# Side-chain changes in a minibinder against ribose 5-phosphate isomerase B

The target was bacterial ribose 5-phosphate isomerase B, an enzyme that interconverts ribose 5-phosphate and ribulose 5-phosphate.

Target sequence: MRIAIGSDHRGYLLKKYLKQRLREEGYVVYDFGTNSQDPCDYPQIAFPLSLAVRKGDFERGILICATGIGMSIAANKVKGIRAALCLSPETARLSREHNDANILILGGMLLKKENAEHICKVWLDSDFLNERHSRRLRQIEEFEERCQSG

Starting binder sequence: HSHMTKAQLRAQSKKEVEEIRKMMSEMLKKFLKDAKKEFKEKMAALKAKGDKKKMRKLLRDYRVEMREMRKIFKEVSQIWVAETRAKYERLAQ

The site on the target combined a largely hydrophobic surface, formed by strand residues Tyr30 and Phe32 and the helical stretch from Gln44 to Ala52, with charged residues such as Arg23, Arg54, Lys55 and Asp57. The 93-residue minibinder met it with two helices.

Every structure and binding outcome described here was predicted by computation rather than measured. Each trial altered the template, meaning the best design up to that point, and was compared with it.

## Trial 1: E65M

E65M, in the binder's second helix, was predicted to stabilize the complex greatly, and the variant became the template. Both glutamate and methionine packed against target Tyr30. Methionine may have suited the aromatic ring better because it offers a flexible, nonpolar surface with no charge to strip of water.

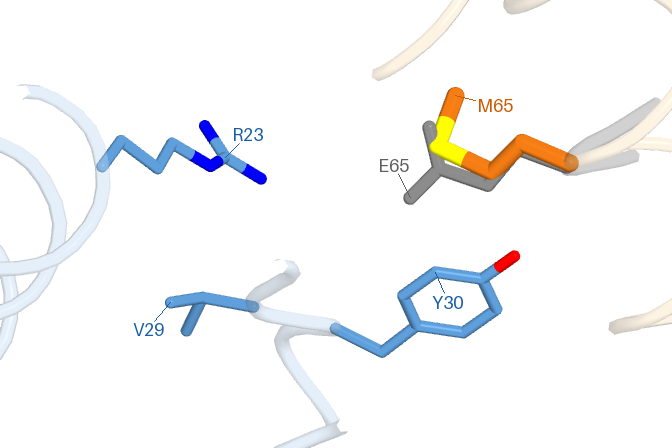
E65M near target Arg23 and Tyr30, with the old side chain in gray, the new one in orange and target residues in blue. Here and below, any dashes link polar atoms that lie close in one sampled model; the text follows the consensus of the predictions, so the two can differ.

## Trial 2: E38M

The calculation strongly disfavored E38M, in the first helix, and the template was kept. Binder Glu38 had formed a salt bridge with target Arg23, whereas the methionine variant could not be placed reliably on the target. Losing that charge pair was the likely cause, since a neutral side chain cannot replace it.

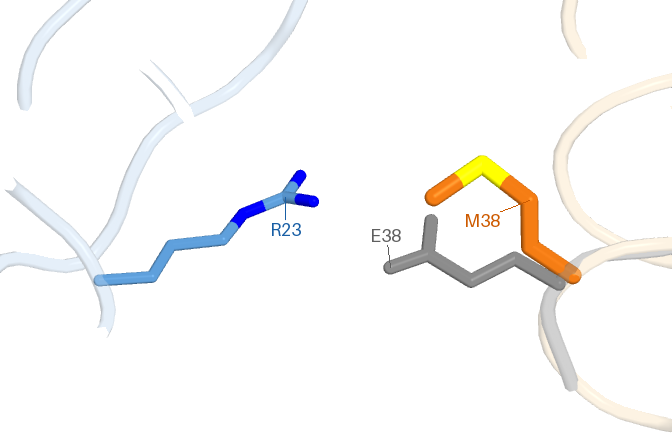
E38M beside target Arg23, with the variant laid onto the template's pose.

## Trial 3: I72M

The second-helix change I72M scored far below the template and was dropped. Binder Ile72 had rested against target Asp57 and Phe58, and with methionine the binding mode became uncertain. Both side chains are hydrophobic, so the compact, branched shape of isoleucine probably mattered.

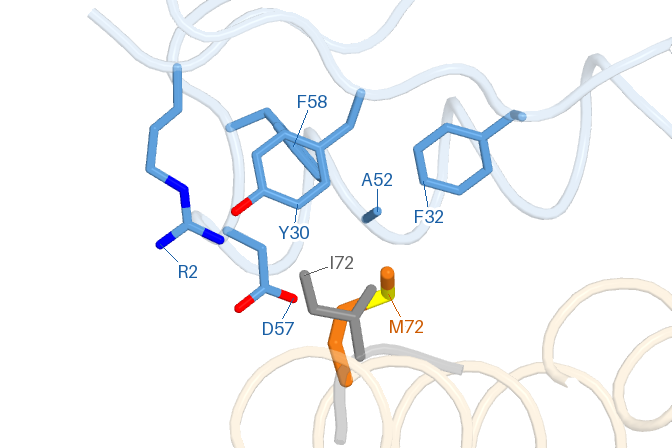
I72M among target Tyr30, Phe32, Asp57 and Phe58.

## Trial 4: M27Y

M27Y, in the first helix, was predicted to impair binding severely and was not kept. Binder Met27 had lain against target Pro48, but the tyrosine variant had no dependable docked arrangement. A large, rigid ring may have been too bulky for the space beside this target helix.

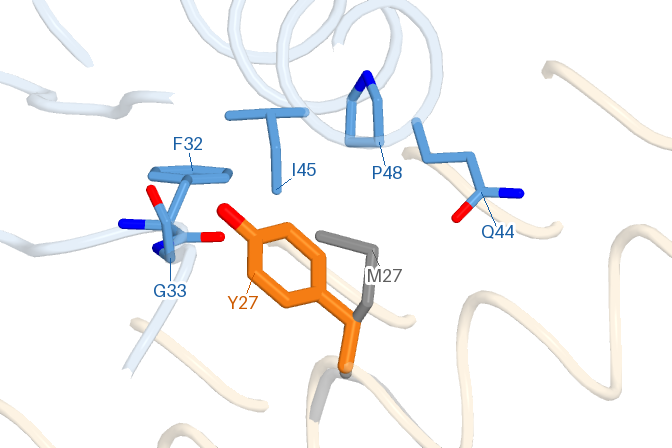
M27Y superimposed on the template's pose, near target Phe32, Gln44, Ile45 and Pro48.

## Trial 5: F31R

F31R, one turn further along, was computed to be highly unfavorable, leaving the template as it was. Binder Phe31 had only grazed target Asp31, yet arginine left the binder's placement unresolved. So small a contact did not explain the result, although a long, charged side chain may have been hard to accommodate near the target's aromatic strand residues.

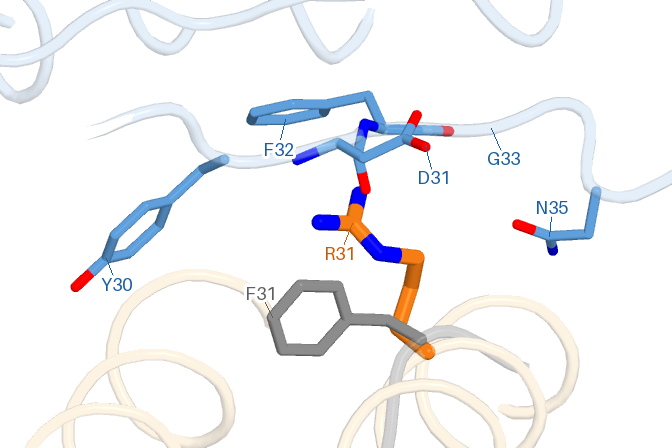
F31R laid onto the template's pose, beside target Tyr30, Asp31 and Phe32.

## Trial 6: K30Y

With K30Y in the first helix, the design scored below the template and was set aside. Binder Lys30 had made only slight contact with target Asn35. The tyrosine hydrogen-bonded to target Asp31 and packed against Asp31, Gly33 and Asn35, while binder Asp34 gained salt bridges to target Lys19 and Arg23.

Binder Ile79 lost its contact with target Lys55, but the contacts as a whole did not account for the decline. A richer set of interactions did not guarantee better predicted binding.

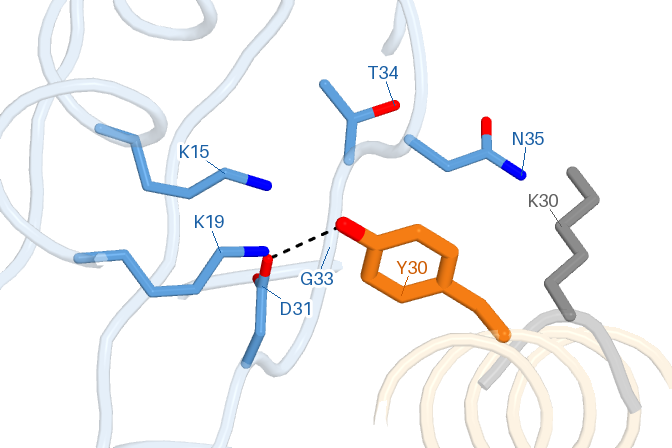
K30Y with target Lys19, Asp31, Gly33 and Asn35.

## Trial 7: W80A

W80A, in the second helix, was predicted to destabilize the complex substantially and was discarded. Binder Trp80 had covered target Phe47, Pro48 and Leu51, whereas alanine scarcely reached Leu51. Removing the indole ring presumably left this hydrophobic patch uncovered, and new contacts from binder Met27 to target Gln44 and Ile45 did not compensate.

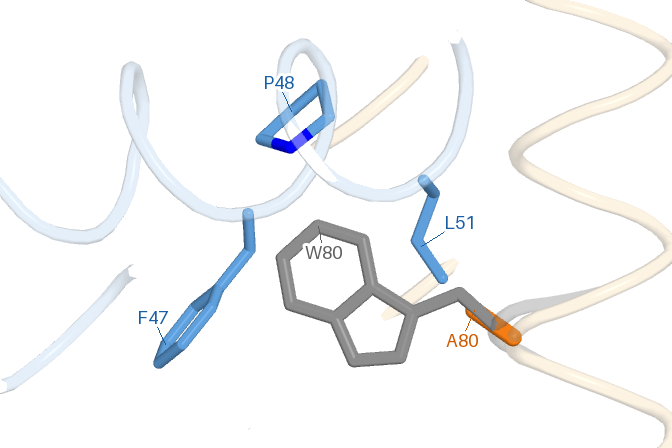
W80A opposite target Phe47, Pro48 and Leu51.

## Trial 8: E68D

E68D, also in the second helix, was favored by the calculation and joined E65M in the template. Binder Glu68 had made a salt bridge with target Arg2 and a hydrogen bond to target Tyr30. Aspartate kept both and also packed against that tyrosine. Being one methylene shorter, it may have held the same partners while giving up less freedom of movement.

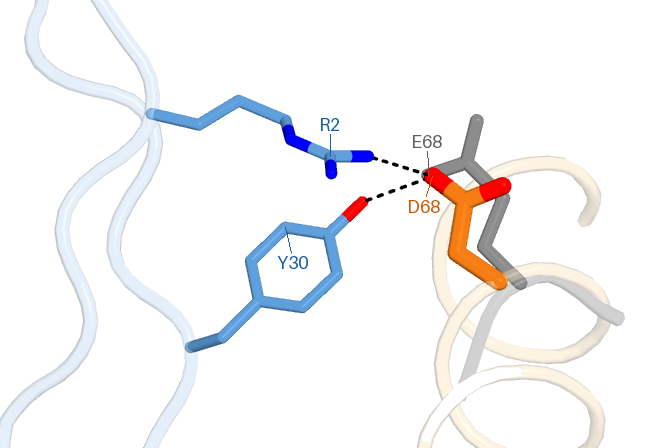
E68D next to target Arg2 and Tyr30.

## Trial 9: M27Q

M27Q scored about level with the template, which therefore kept its methionine. Packing between binder Met27 and target Pro48 gave way to a hydrogen bond from glutamine to the backbone of target Gln44, and binder Ile72 gained contact with target Tyr30. The gains and losses apparently balanced. Unlike tyrosine, glutamine resembles methionine in length and flexibility, which may be why it was tolerated.

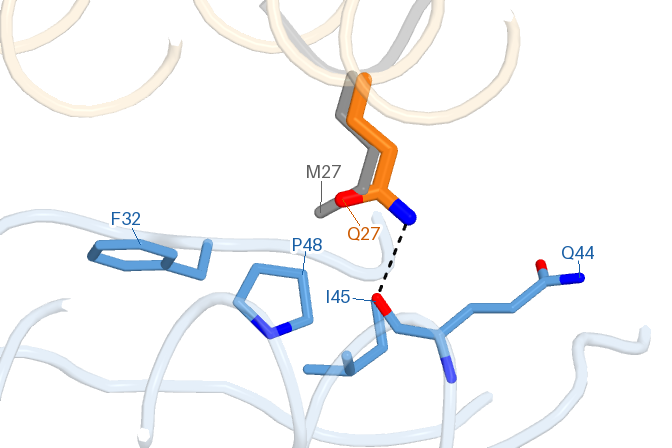
M27Q near target Phe32, Gln44, Ile45 and Pro48.

## Trial 10: M65E

The reversal M65E was predicted to impair binding, so methionine stayed. Glutamate preserved the packing against target Tyr30 and added a salt bridge to target Arg23. The result agreed with the first trial and suggested that this charge pair did not repay the cost of partly burying a carboxylate.

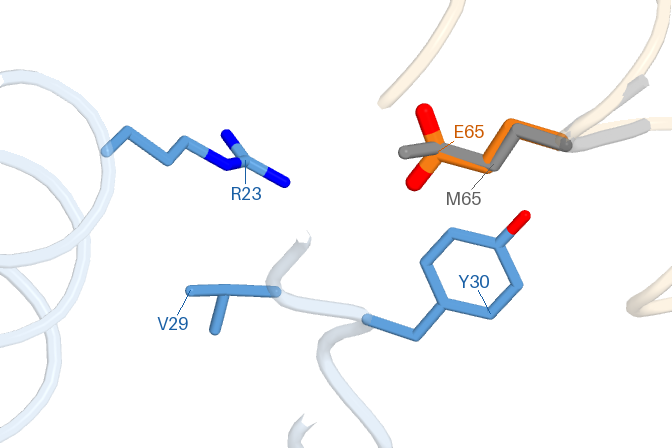
M65E beside target Arg23, Val29 and Tyr30.

## Trial 11: F31V

F31V was computed to be favorable and was carried forward. Where binder Phe31 had merely brushed target Asp31, valine packed against target Phe32. Binder Met27 also gained contacts with target Phe32 and Ile45, and binder Glu38 formed an additional salt bridge, to target Lys19. The smaller hydrophobic side chain may have let the first helix settle more snugly against the target.

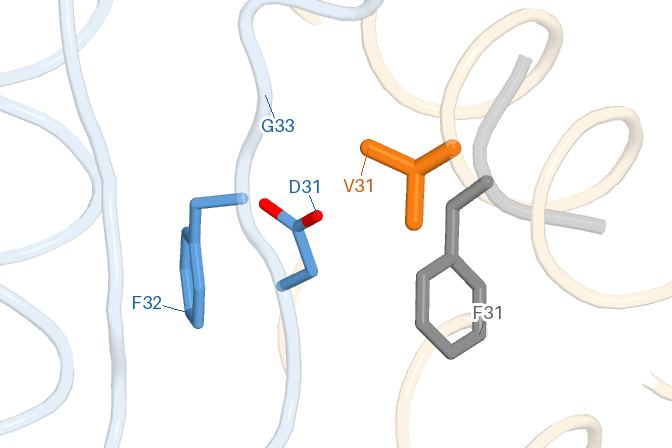
F31V alongside target Asp31, Phe32 and Gly33.

## Trial 12: M27Q, D34G and M65E

Together, M27Q, D34G and M65E were predicted to improve binding, and all three entered the template. Binder Met27 had packed against target Phe32, Ile45 and Pro48, while glutamine hydrogen-bonded to the Phe32 backbone and leaned on Gln44. Binder Asp34, in the first helix, had hydrogen-bonded to and packed against target Asn35, which glycine hardly reached. Binder Glu65 retained contact with target Tyr30 and paired with Arg23.

Elsewhere, binder Lys30 gained a backbone hydrogen bond with target Asn35, and binder Phe73 took over from Val76 and Trp80 against target Pro48. Binder Glu38 no longer sat near the like charge of target Asp31.

On an earlier template, M27Q alone had been neutral and M65E unfavorable, and D34G was never tried alone. The gain may have reflected a small rearrangement of the interface, but no single change could be credited.

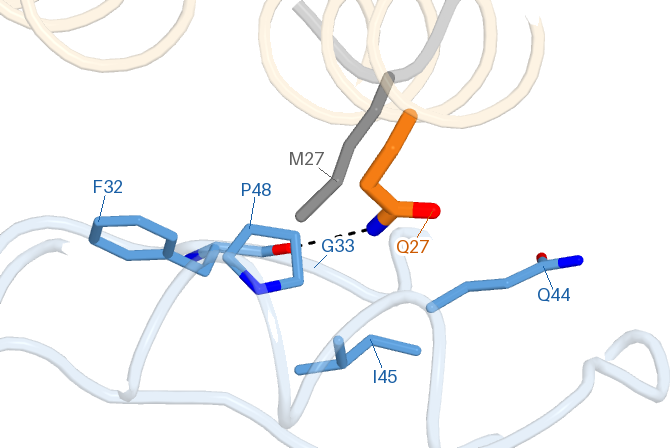
M27Q with target Phe32, Gly33, Gln44, Ile45 and Pro48.

## Trial 13: E38A, D68N and E83F

The combination of E38A, D68N and E83F was strongly disfavored by the calculation and was not adopted. Alanine at binder position 38 lost the salt bridges to target Lys19 and Arg23. Binder Asn68 kept its hydrogen bond and packing with target Tyr30 but lost the bridge to Arg2. In the second helix, binder Phe83 lay against target Arg54, with which glutamate had formed a charge pair.

Removing three acidic partners of basic target residues probably caused the decline, though their shares could not be separated.

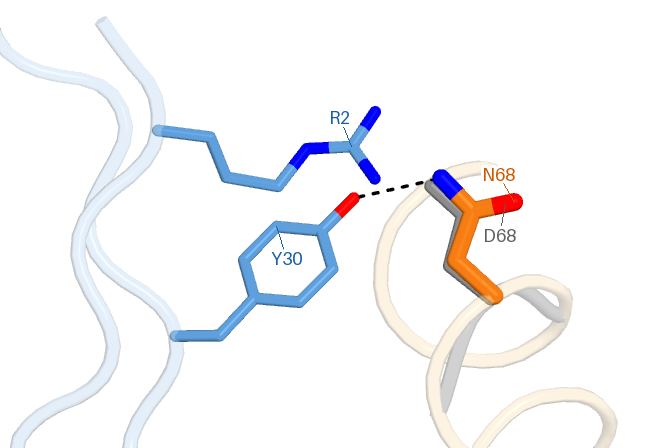
D68N next to target Arg2 and Tyr30.

## Trial 14: K30H, E65K and F73W

A variant carrying K30H, E65K and F73W scored below the template, which was retained. Binder His30 preserved the backbone hydrogen bond with target Asn35, and binder Trp73, like phenylalanine, packed against target Phe32 and Pro48. Binder Lys65 still touched target Tyr30 but put a positive charge beside Arg23 in place of a salt bridge.

Repulsion was a plausible contributor, though it was not isolated. Binder Gln27 also lost its hydrogen bond to the backbone of target Phe32.

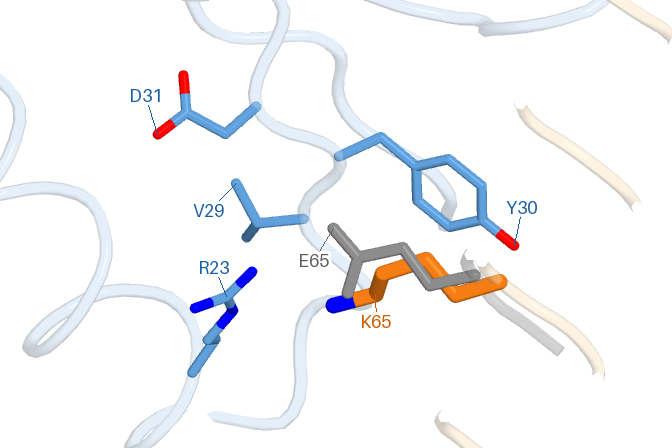
E65K near target Arg23, Tyr30 and Asp31.

## Trial 15: K33T

K33T, in the first helix, was computed to be roughly neutral, and the template stayed the same. Lysine and threonine each made only glancing contact with target Asn35, consistent with a peripheral position that contributed little.

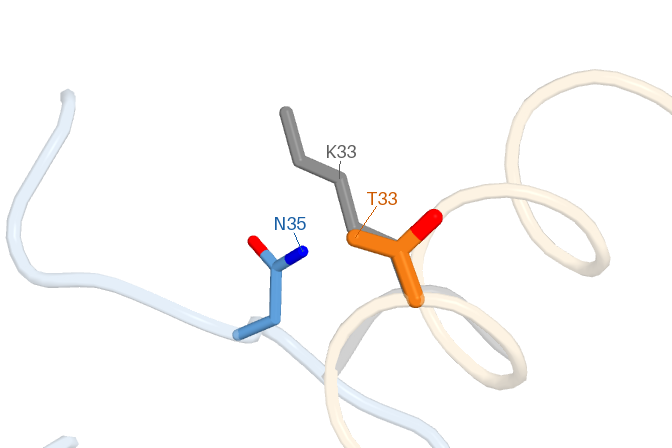
K33T beside target Asn35.

## Trial 16: E38Q, E65W and I72R

E38Q, E65W and I72R were jointly predicted to destabilize the complex greatly and were rejected. The binder adopted a different pose, in which its Gln38 and Trp65 had no consistent partners, whereas the glutamates had between them engaged target Lys19, Arg23 and Tyr30. Binder Ile72 had packed against target Phe32, Asp57 and Phe58, but arginine instead hydrogen-bonded to the backbone of target Gly26. Losing salt bridges while putting a charge into a hydrophobic contact may have made the earlier pose untenable.

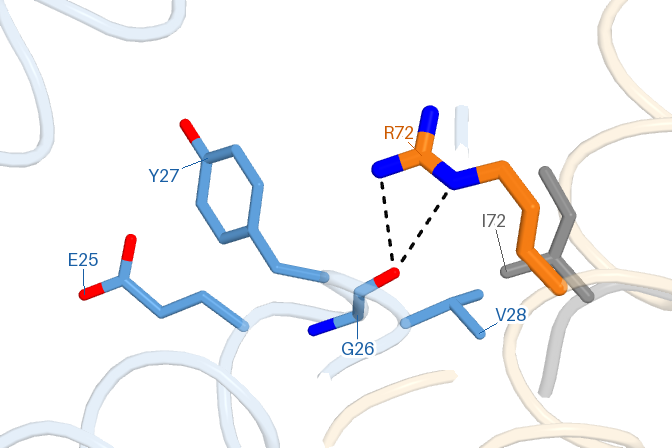
I72R near target Glu25, Gly26, Tyr27 and Val28, with the old binder laid onto the new pose.

## The design with M27Q, F31V, D34G and E68D

The best design overall came from trial 12. It scored far above the starting binder, and its interface was predicted with confidence. It differed from the start by M27Q, F31V, D34G and E68D, position 65 having returned to glutamate.

Final binder sequence: HSHMTKAQLRAQSKKEVEEIRKMMSEQLKKVLKGAKKEFKEKMAALKAKGDKKKMRKLLRDYRVEMRDMRKIFKEVSQIWVAETRAKYERLAQ

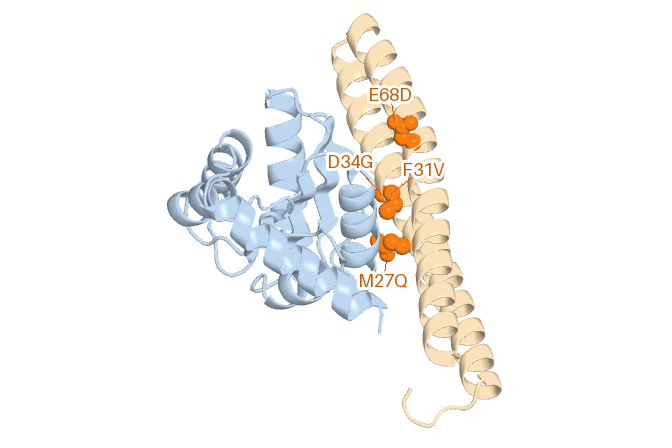
The whole final complex, with the target in pale blue, the binder in pale orange and side chains that differ from the start as orange spheres.

## What the target wanted from a binder

The predictions favored a closely fitted hydrophobic center. This meant a large aromatic at binder position 80 over target Phe47 and Leu51, isoleucine at 72 against target Phe32 and Phe58, and a small nonpolar residue such as valine at 31. Binder Met69, Phe73 and Val76 completed this surface, though none was changed alone. Binder position 27 accepted slender, flexible methionine or glutamine.

Around that center, the calculation favored acidic side chains facing the target's basic residues: binder Glu38 for target Lys19 and Arg23, binder Asp68 for target Arg2 and, less certainly, binder Glu83 for target Arg54. At binder position 65, methionine against target Tyr30 was preferred in single changes, and glutamate came out ahead only together with Gln27 and Gly34.

The predictions argued against neutralizing binder Glu38, truncating Trp80, replacing Ile72 even with methionine, or placing tyrosine at 27 or 30 or arginine at 31. A positive charge near target Arg23 was probably also unfavorable. Side-chain shape and charge were better guides to predicted binding than the number of contacts.